# Mutational analysis of a nanobody designed against a GAF domain-containing protein

The target is a GAF domain-containing protein from Comamonadaceae.

Target sequence: MPIPRSLEGLTATVQTDGAAAAIRYLNDGVAHRFTGLYLLENGVMRNLLLYDKAGEIRPTYLAEVPLETSFCQFVLRDGVFTTSDSALDSRLDGHPYQGVMVSYHGVPWQTSNGEIGGTLCHFDLLPLDISDTEFALLQMAAQLLPAHLPAYPAA

Starting nanobody, numbered sequentially along the chain: QVQLVESGGGSVQAGGSLRLSCVASGDLSWIQTLGWFRQAPGKEREGVAALLPFFGKTYYADSVKGRFTVSLDNAKNTVYLQMNSLKPEDTALYYCAAAEIPAKGGIDEGDVKYWGQGTQVTVSA

Predicted structure:
């Protein structure tokens, strides 16, 4: 019997198989090619976990992206940021990733002391929506996953 | 600062193949596009191929599509241009190029921030 898509299922996945399995669990519920968890450090977003449906390997130096050239900046500024088609989204006019990162659905995660730690997002090169149920699960994951990630300050 | 160093150019008969290499060094974390341009004598420099390293997405000029392949070797920080079924009109100076913004169907020359010195490819009839 498949595990229902819920906080309980997500929690069980993290506890049994770890945070990387949880990223895949989140991705399995959406059409987006990518699901990633990013850490904000000194104006740079560093990828800590990435699931890619295509299974492609990227150079390690691409794990870091400038905050200013990512859609993560809007998540951190406004609390969440979503676009189902960035090419049609006038909020992104002039942004270098408009029409390249076509769909993006992102939420912030916080450190144990309530400070912004980074972002958790689904994204793709194709226009895609996210259901309210899957977006809510992404938000719940952003509260759960930080406690299960290696190499984070506990502060 | 990024440095780009090309190699692999040379002379070849029509129908032959060559593989160009471009070794990238320096701070690569800001590079969103790697690609190749070429300039034939008396012509404007034109984009040949581009690759978005994060997404693995590639773009090709129509004149080379199906014959040329751009790829990236992550371990060596080296971008390649495999050129097959070469024609005399492929004769040109080939430049490696890098940009800090993602290509949207190719690289505009004005968006290129770093250029290699170029490597000559000559294709004999």
């Amino acid at each position: 019997m498949p595990i229902p898509r819920s906080l309980e299922g997500l929690t069980a996945t993290v506890q049994t198989d770890g945070a990387a399995a949880a990223i895949r669990y989140l991705n399995d519920g959406v059409a987006h090619r990518f699901t990633g968890l990013y850490l904000l450090e000194n104006g740079v977003m560093r990828n800590l976990l990435l699931y890619d449906k295509a299974g492609e390997i990227r150079p390690t130096y691409l794990a870091e992206v400038p905050l200013e050239t990512s859609f993560c900046q809007f998540v951190l500024r406004d609390g969440v940021f979503t676009t189902s088609d960035s090419a049609l989204d006038s909020r992104l006019d002039g942004h270098p990733y408009q029409g390249v990162m076509v769909s993006y659905h992102g939420v912030p995660w916080q450190t144990s002391n309530g400070e912004i730690g980074g972002t958790l997002c689904h994204f793709d090169l194709l226009p895609l929506d996210i259901s309210d149920t899957e977006f809510a699960l992404l938000q719940m994951a952003a509260q759960l996953l930080p406690a299960h990630l290696p190499a984070y300050p506990a502060a | 600062q990024v440095q780009l160093v090309e190699s692999g150019g040379g002379s070849v008969q029509a129908g032959g193949s060559l593989r160009l290499s471009c070794v990238a060094s320096g701070d690569l974390s800001w590079i969103q596009t790697l690609g190749w341009f070429r300039q034939a004598p008396g012509k404007e420099r034109e984009g040949v191929a581009a690759l978005l390293p994060f997404f693995g997405k590639t773009y090709y000029a129509d004149s080379v599509k199906g014959r040329f392949t751009v790829s990236l070797d992550n371990a060596k920080n080296t971008v390649y241009l495999q050129m097959n079924s070469l024609k005399p009109e492929d004769t040109a100076l080939y430049y490696c190029a890098a940009a800090e913004i993602p290509a949207k169907g190719g690289i505009d020359e004005g968006d290129v921030k770093y250029w290699g010195q170029g490597t000559q490819v000559t294709v004999s009839a």

All structures and mutational effects described here are computed predictions, not measurements.

## 1. Q32M and F54L

With Q32M in CDR1 and F54L in CDR2, predicted affinity falls sharply from that of the starting design, the first incumbent. Q32 originally hydrogen-bonds to target Y97, while F54 lies against target L50, R58, L62 and F123. The mutant cannot be placed reliably, and neither mutation can be blamed individually.

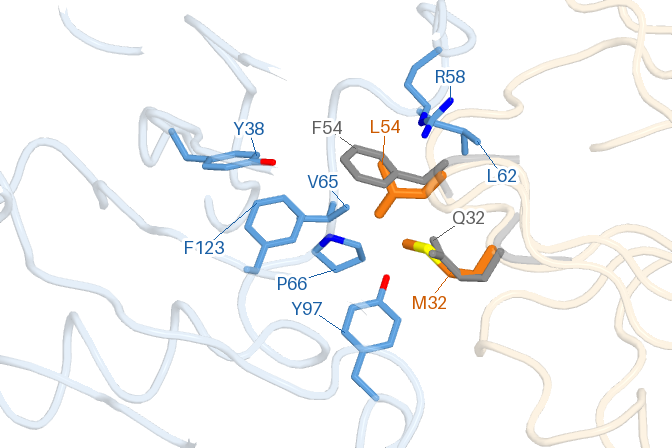
Q32M and F54L, with old side chains gray, new ones orange and target residues, including R58, L62, Y97 and F123, blue. The close-ups each come from a single predicted structure, whose polar contacts are dashed; the discussion ignores those that don't recur across predictions.

## 2. P102D

The CDR3 mutant P102D ranks far worse. The proline rests against target P96, Y97 and V100, whereas the aspartate leaves the binding mode uncertain. Burying a charge on this largely nonpolar patch is probably costly.

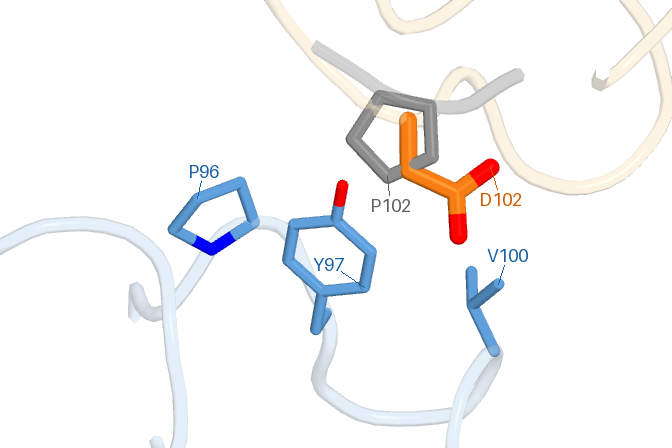
P102D overlaid on the incumbent's pose, with target P96, Y97 and V100.

## 3. F55W

F55W, in CDR2, is expected to hurt. Phenylalanine contacts target F34, F123 and L125; tryptophan loses F34 and adds target L62, Y97, V100 and M101. The larger ring reaches more residues but apparently fits less well.

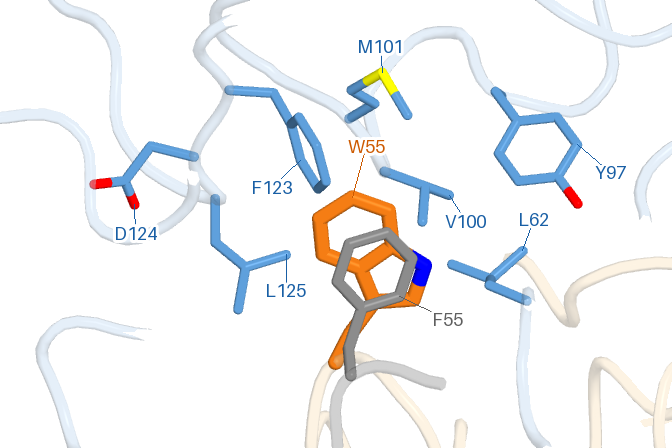
F55W among target L62, Y97, M101, F123 and L125.

## 4. F55V

Predicted affinity falls with F55V. Of this position's target partners, the short, branched valine retains only L125. Binder F54, I101 and P102 also lose contacts, although F54 gains others, suggesting that the disturbance spreads beyond position 55.

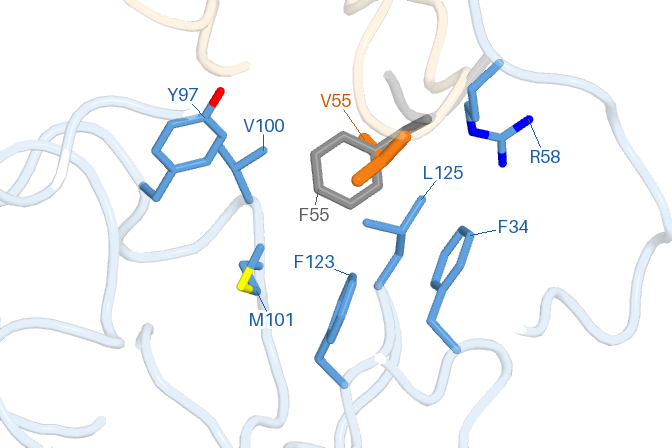
F55V with target F34, F123 and L125.

## 5. F54K and P102N

Together, F54K and P102N have a strongly negative predicted effect, and no dependable complex emerges. Polar side chains replace the ring beside target L62 and F123 and the proline beside target Y97. Losing either hydrophobic contact could be responsible.

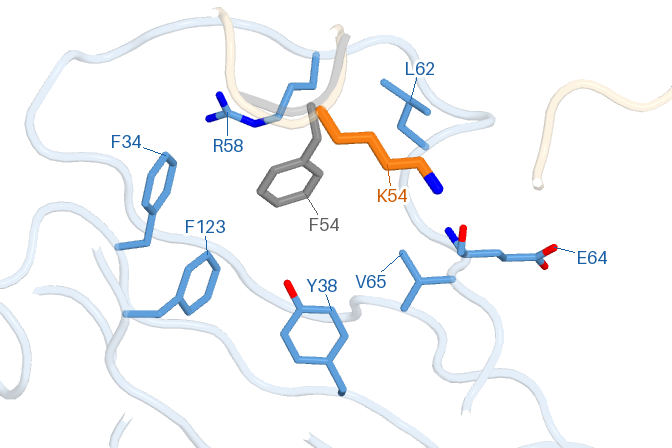
F54K overlaid on the incumbent's pose, near target F34, R58, L62 and F123.

## 6. W30G

The CDR1 mutant W30G ranks better and becomes the incumbent. Tryptophan leans on target P66, while glycine only grazes target Y61. These contacts do not explain the gain, though less bulk or greater backbone freedom may let the loop settle.

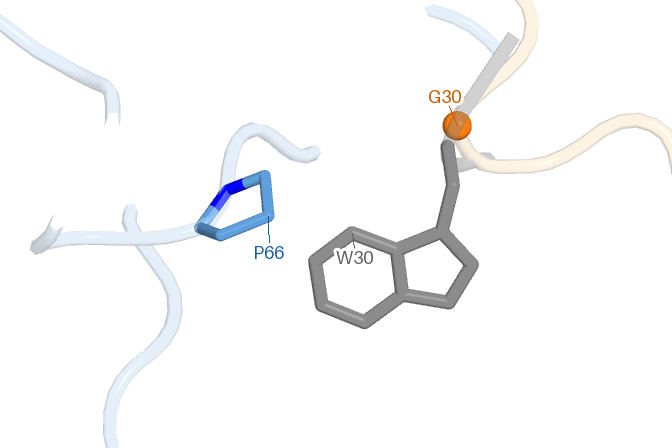
W30G beside target P66.

## 7. A103P

A103P, in CDR3, is inferior by the score. Alanine brushes target V100, and proline makes no consistent contact. Hydrogen bonds disappear between binder K104 and the target backbone at P96 and Q98, and between binder F55 and target R33. Proline may constrain the loop unfavorably.

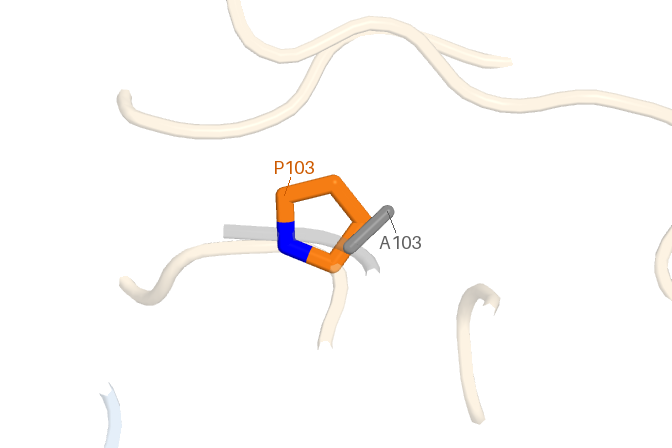
A103P, with no target residue near enough to draw.

## 8. P102I and K104L

Predicted affinity falls steeply with the CDR3 pair P102I and K104L, and the mutant's placement is uncertain. The pair removes both the proline lying against target P96, Y97 and V100 and the lysine that hydrogen-bonds to the target backbone at H95, P96 and Q98. The two effects cannot be separated.

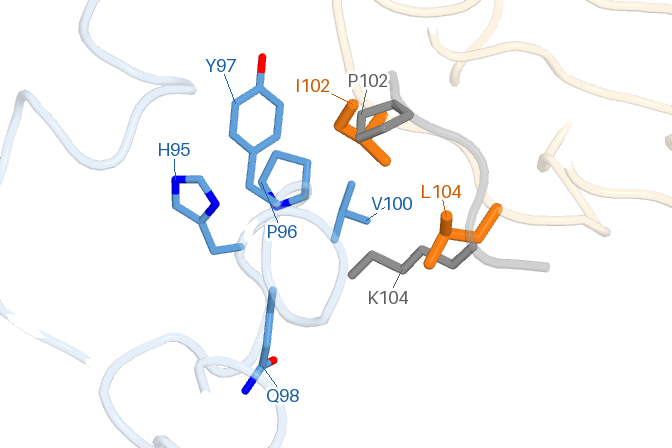
P102I and K104L with target H95, P96, Y97, Q98 and V100.

## 9. Q32A

Q32A leaves predicted affinity about unchanged, and the incumbent stays. Alanine gives up glutamine's hydrogen bond and most of its contact with target Y97, so that interaction appears dispensable.

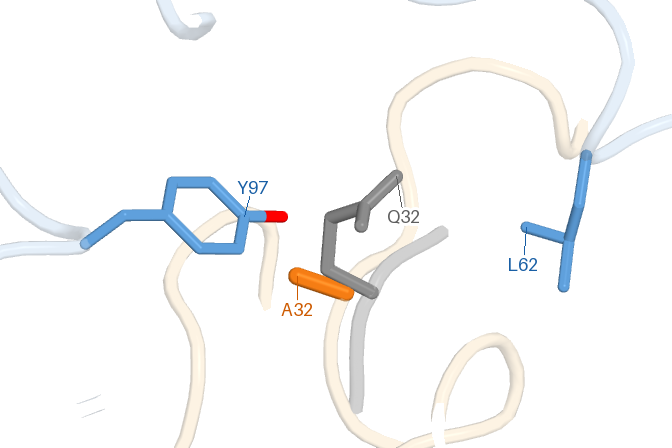
Q32A near target L62 and Y97.

## 10. I101K

The predicted effect of I101K, in CDR3, is roughly neutral, and it is not retained. Isoleucine touches target P96, whereas lysine finds no lasting partner. The original contact seems to contribute little.

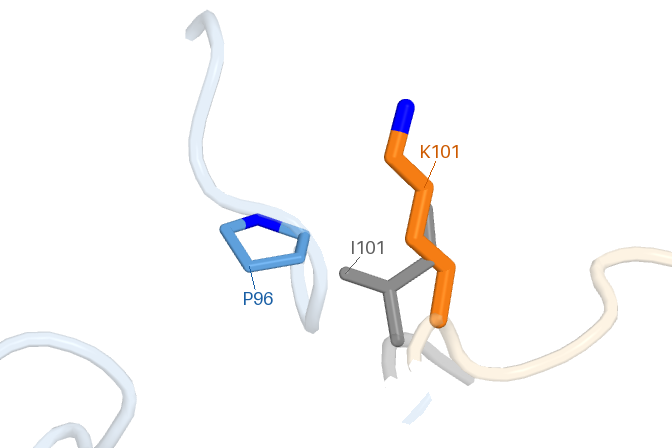
I101K beside target P96.

## 11. F55L

F55L ranks worse. Leucine keeps target F123 and L125 and adds Y97, V100 and M101, but loses target F34 and the backbone hydrogen bond to target R33. Hydrophobicity alone apparently cannot replace the flat ring.

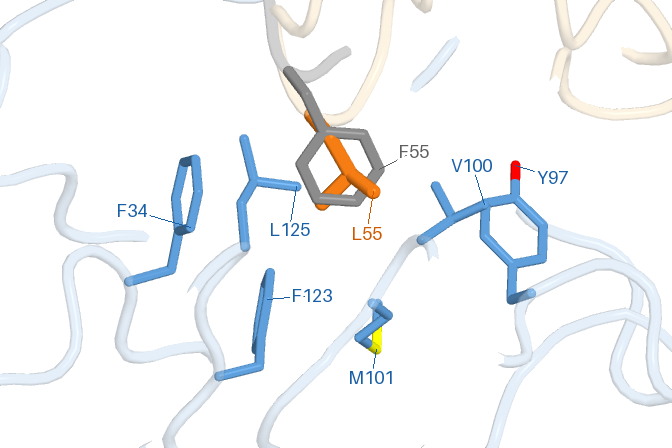
F55L among target F34, Y97, M101, F123 and L125.

## 12. P53I and F54R

The CDR2 mutations P53I and F54R are together expected to hurt. Isoleucine preserves proline's contact with target L62. Arginine keeps the backbone hydrogen bond to target R58 and adds a bond to target Y38, but forfeits phenylalanine's packing against target F34, L50, R58, L62 and F123. That loss is a plausible cause, although neither mutation is tested alone.

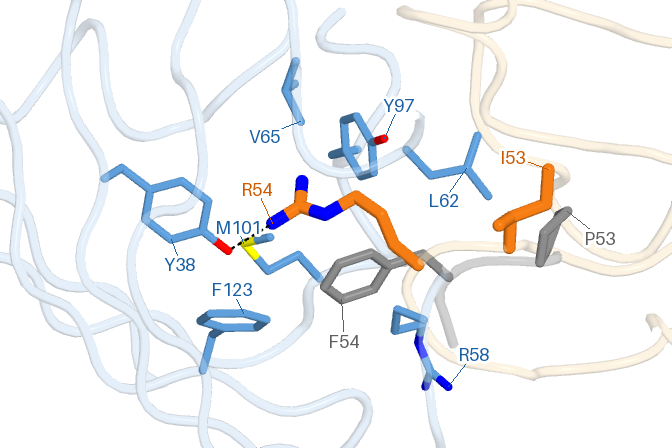
P53I and F54R with target Y38, R58, L62 and F123.

## 13. F55M

F55M has a negative predicted effect. Methionine retains target F34, F123 and L125 and adds M101 and D124, yet the backbone hydrogen bond to target R33 is lost. Reaching the same neighbors with a flexible chain seems insufficient.

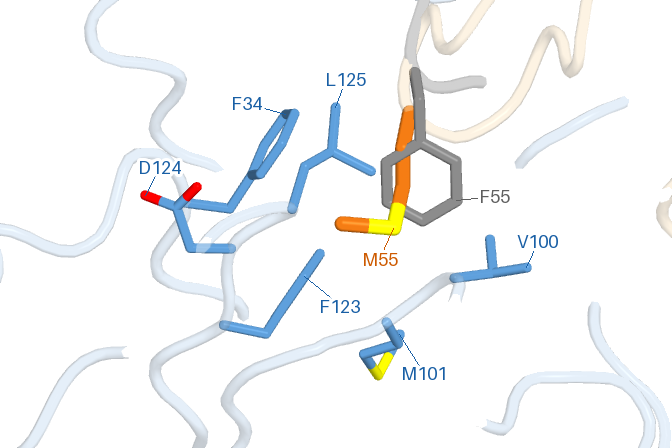
F55M among target F34, M101, F123, D124 and L125.

## 14. F55G

With F55G, predicted affinity falls a long way. Glycine only skims target V100 and L125, and the nanobody moves on the target. Binder F54 loses target L50 and R58, suggesting that the F55 ring helps hold its neighbor in place.

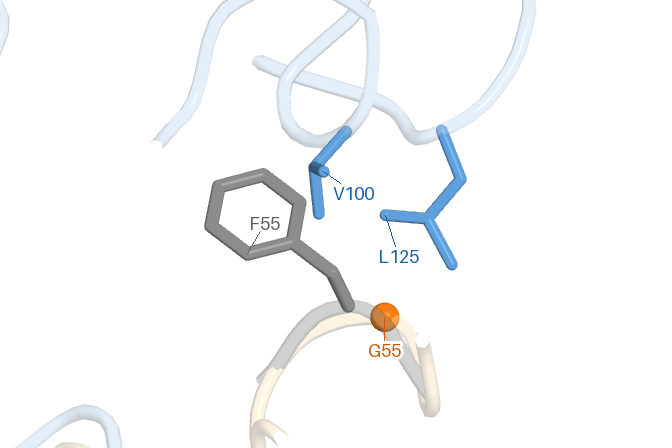
F55G near target V100 and L125, with the incumbent overlaid on the mutant's pose.

## 15. F55Y

F55Y is far inferior by the score. Like leucine, tyrosine exchanges target R33 and F34 for Y97, V100 and M101. The contacts do not explain its larger penalty, but the hydroxyl may be hard to accommodate in nonpolar surroundings.

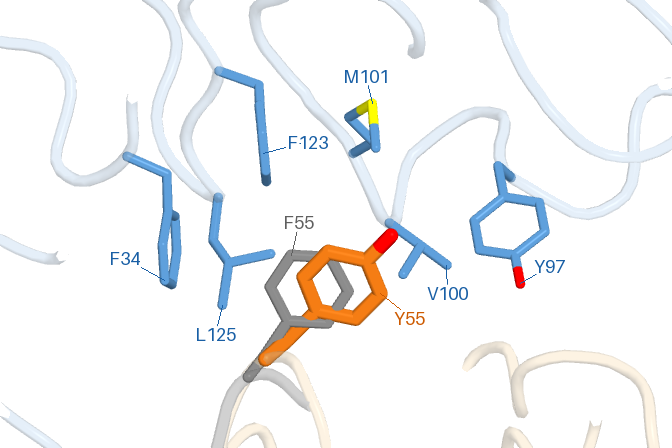
F55Y with target F34, Y97, V100, M101 and F123.

## 16. S29L and Q32A

Predicted affinity rises with S29L and Q32A in CDR1, and both join W30G in the incumbent. Serine scarcely reaches target Y61, whereas leucine nestles against target V44, E64, V65 and P66. Alanine again loses the hydrogen bond to target Y97. Because Q32A alone is about neutral, leucine's new hydrophobic packing probably supplies the gain.

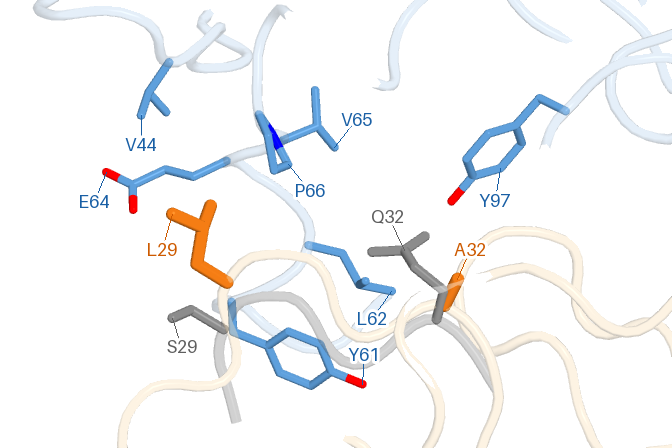
S29L and Q32A with target V44, E64, V65, P66 and Y97.

## 17. K104S

K104S is superior by the score and is carried forward. Serine loses lysine's hydrogen bond to the backbone of target Q98 and most of its contact with target V100. Meanwhile, binder I31 gains packing and a backbone hydrogen bond with target Y61, so the benefit may be indirect.

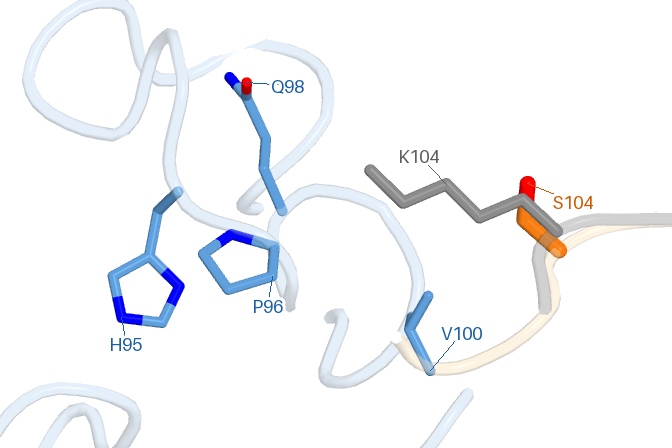
K104S near target H95, P96, Q98 and V100.

## 18. L28Y and L29M

The CDR1 mutant carrying L28Y and L29M ranks far worse. Tyrosine maintains leucine's contact with target Y61, while methionine keeps target E64, V65 and P66 but loses V44. Binder I31 also loses its hold on target Y61. Either mutation could have unsettled the loop.

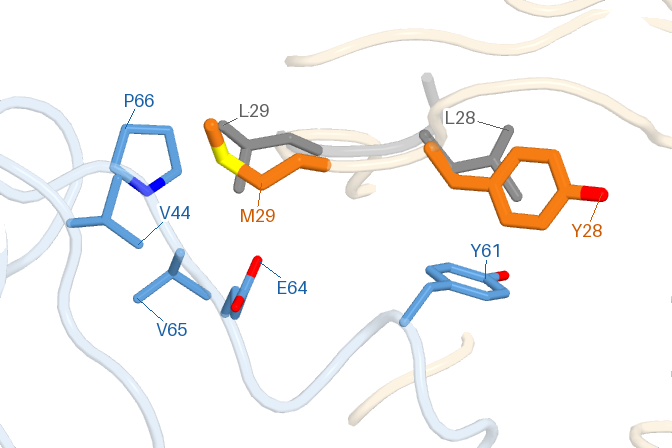
L28Y and L29M with target V44, Y61, E64, V65 and P66.

## Final design and target preferences

The best design carries S29L, W30G, Q32A and K104S. It ranks far better than the starting nanobody, and its interface is predicted with confidence.

Final sequence: QVQLVESGGGSVQAGGSLRLSCVASGDLLGIATLGWFRQAPGKEREGVAALLPFFGKTYYADSVKGRFTVSLDNAKNTVYLQMNSLKPEDTALYYCAAAEIPASGGIDEGDVKYWGQGTQVTVSA

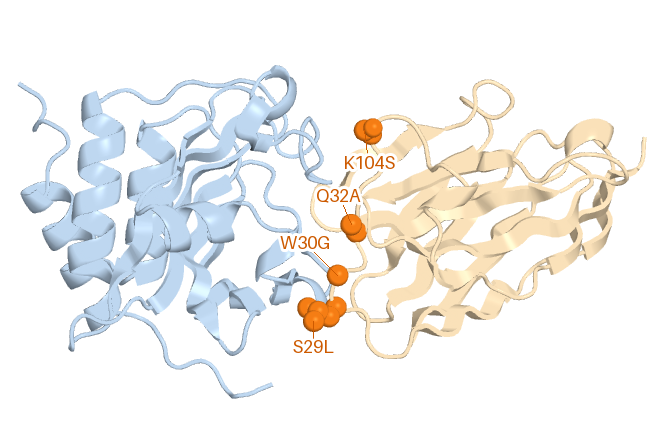
The final complex, with the target pale blue, the nanobody pale orange and the mutated side chains as orange spheres.

The predictions favor two phenylalanines in CDR2: F54 against target F34, R58, L62 and F123, and F55 against target F34, F123 and L125. Their backbones hydrogen-bond to target R58 and R33, respectively. Every replacement tried at 55 ranks worse, glycine and tyrosine most severely, while the evidence for F54 comes only from double mutants. In CDR3, proline is favored at 102, facing target P96, Y97 and V100.

In CDR1, the predictions favor leucine at 29 for the target patch around V44 and P66, and glycine over tryptophan at 30, with L28 and I31 meeting target Y61. Framework residues L72 and N74 add contacts with target P59. Serine is preferred to lysine at binder position 104, and positions 32 and 101 tolerate the changes tried. The predictions argue against charged or polar side chains at binder positions 54 and 102, reshaping the ring at 55, proline at 103, and combining L28Y with L29M.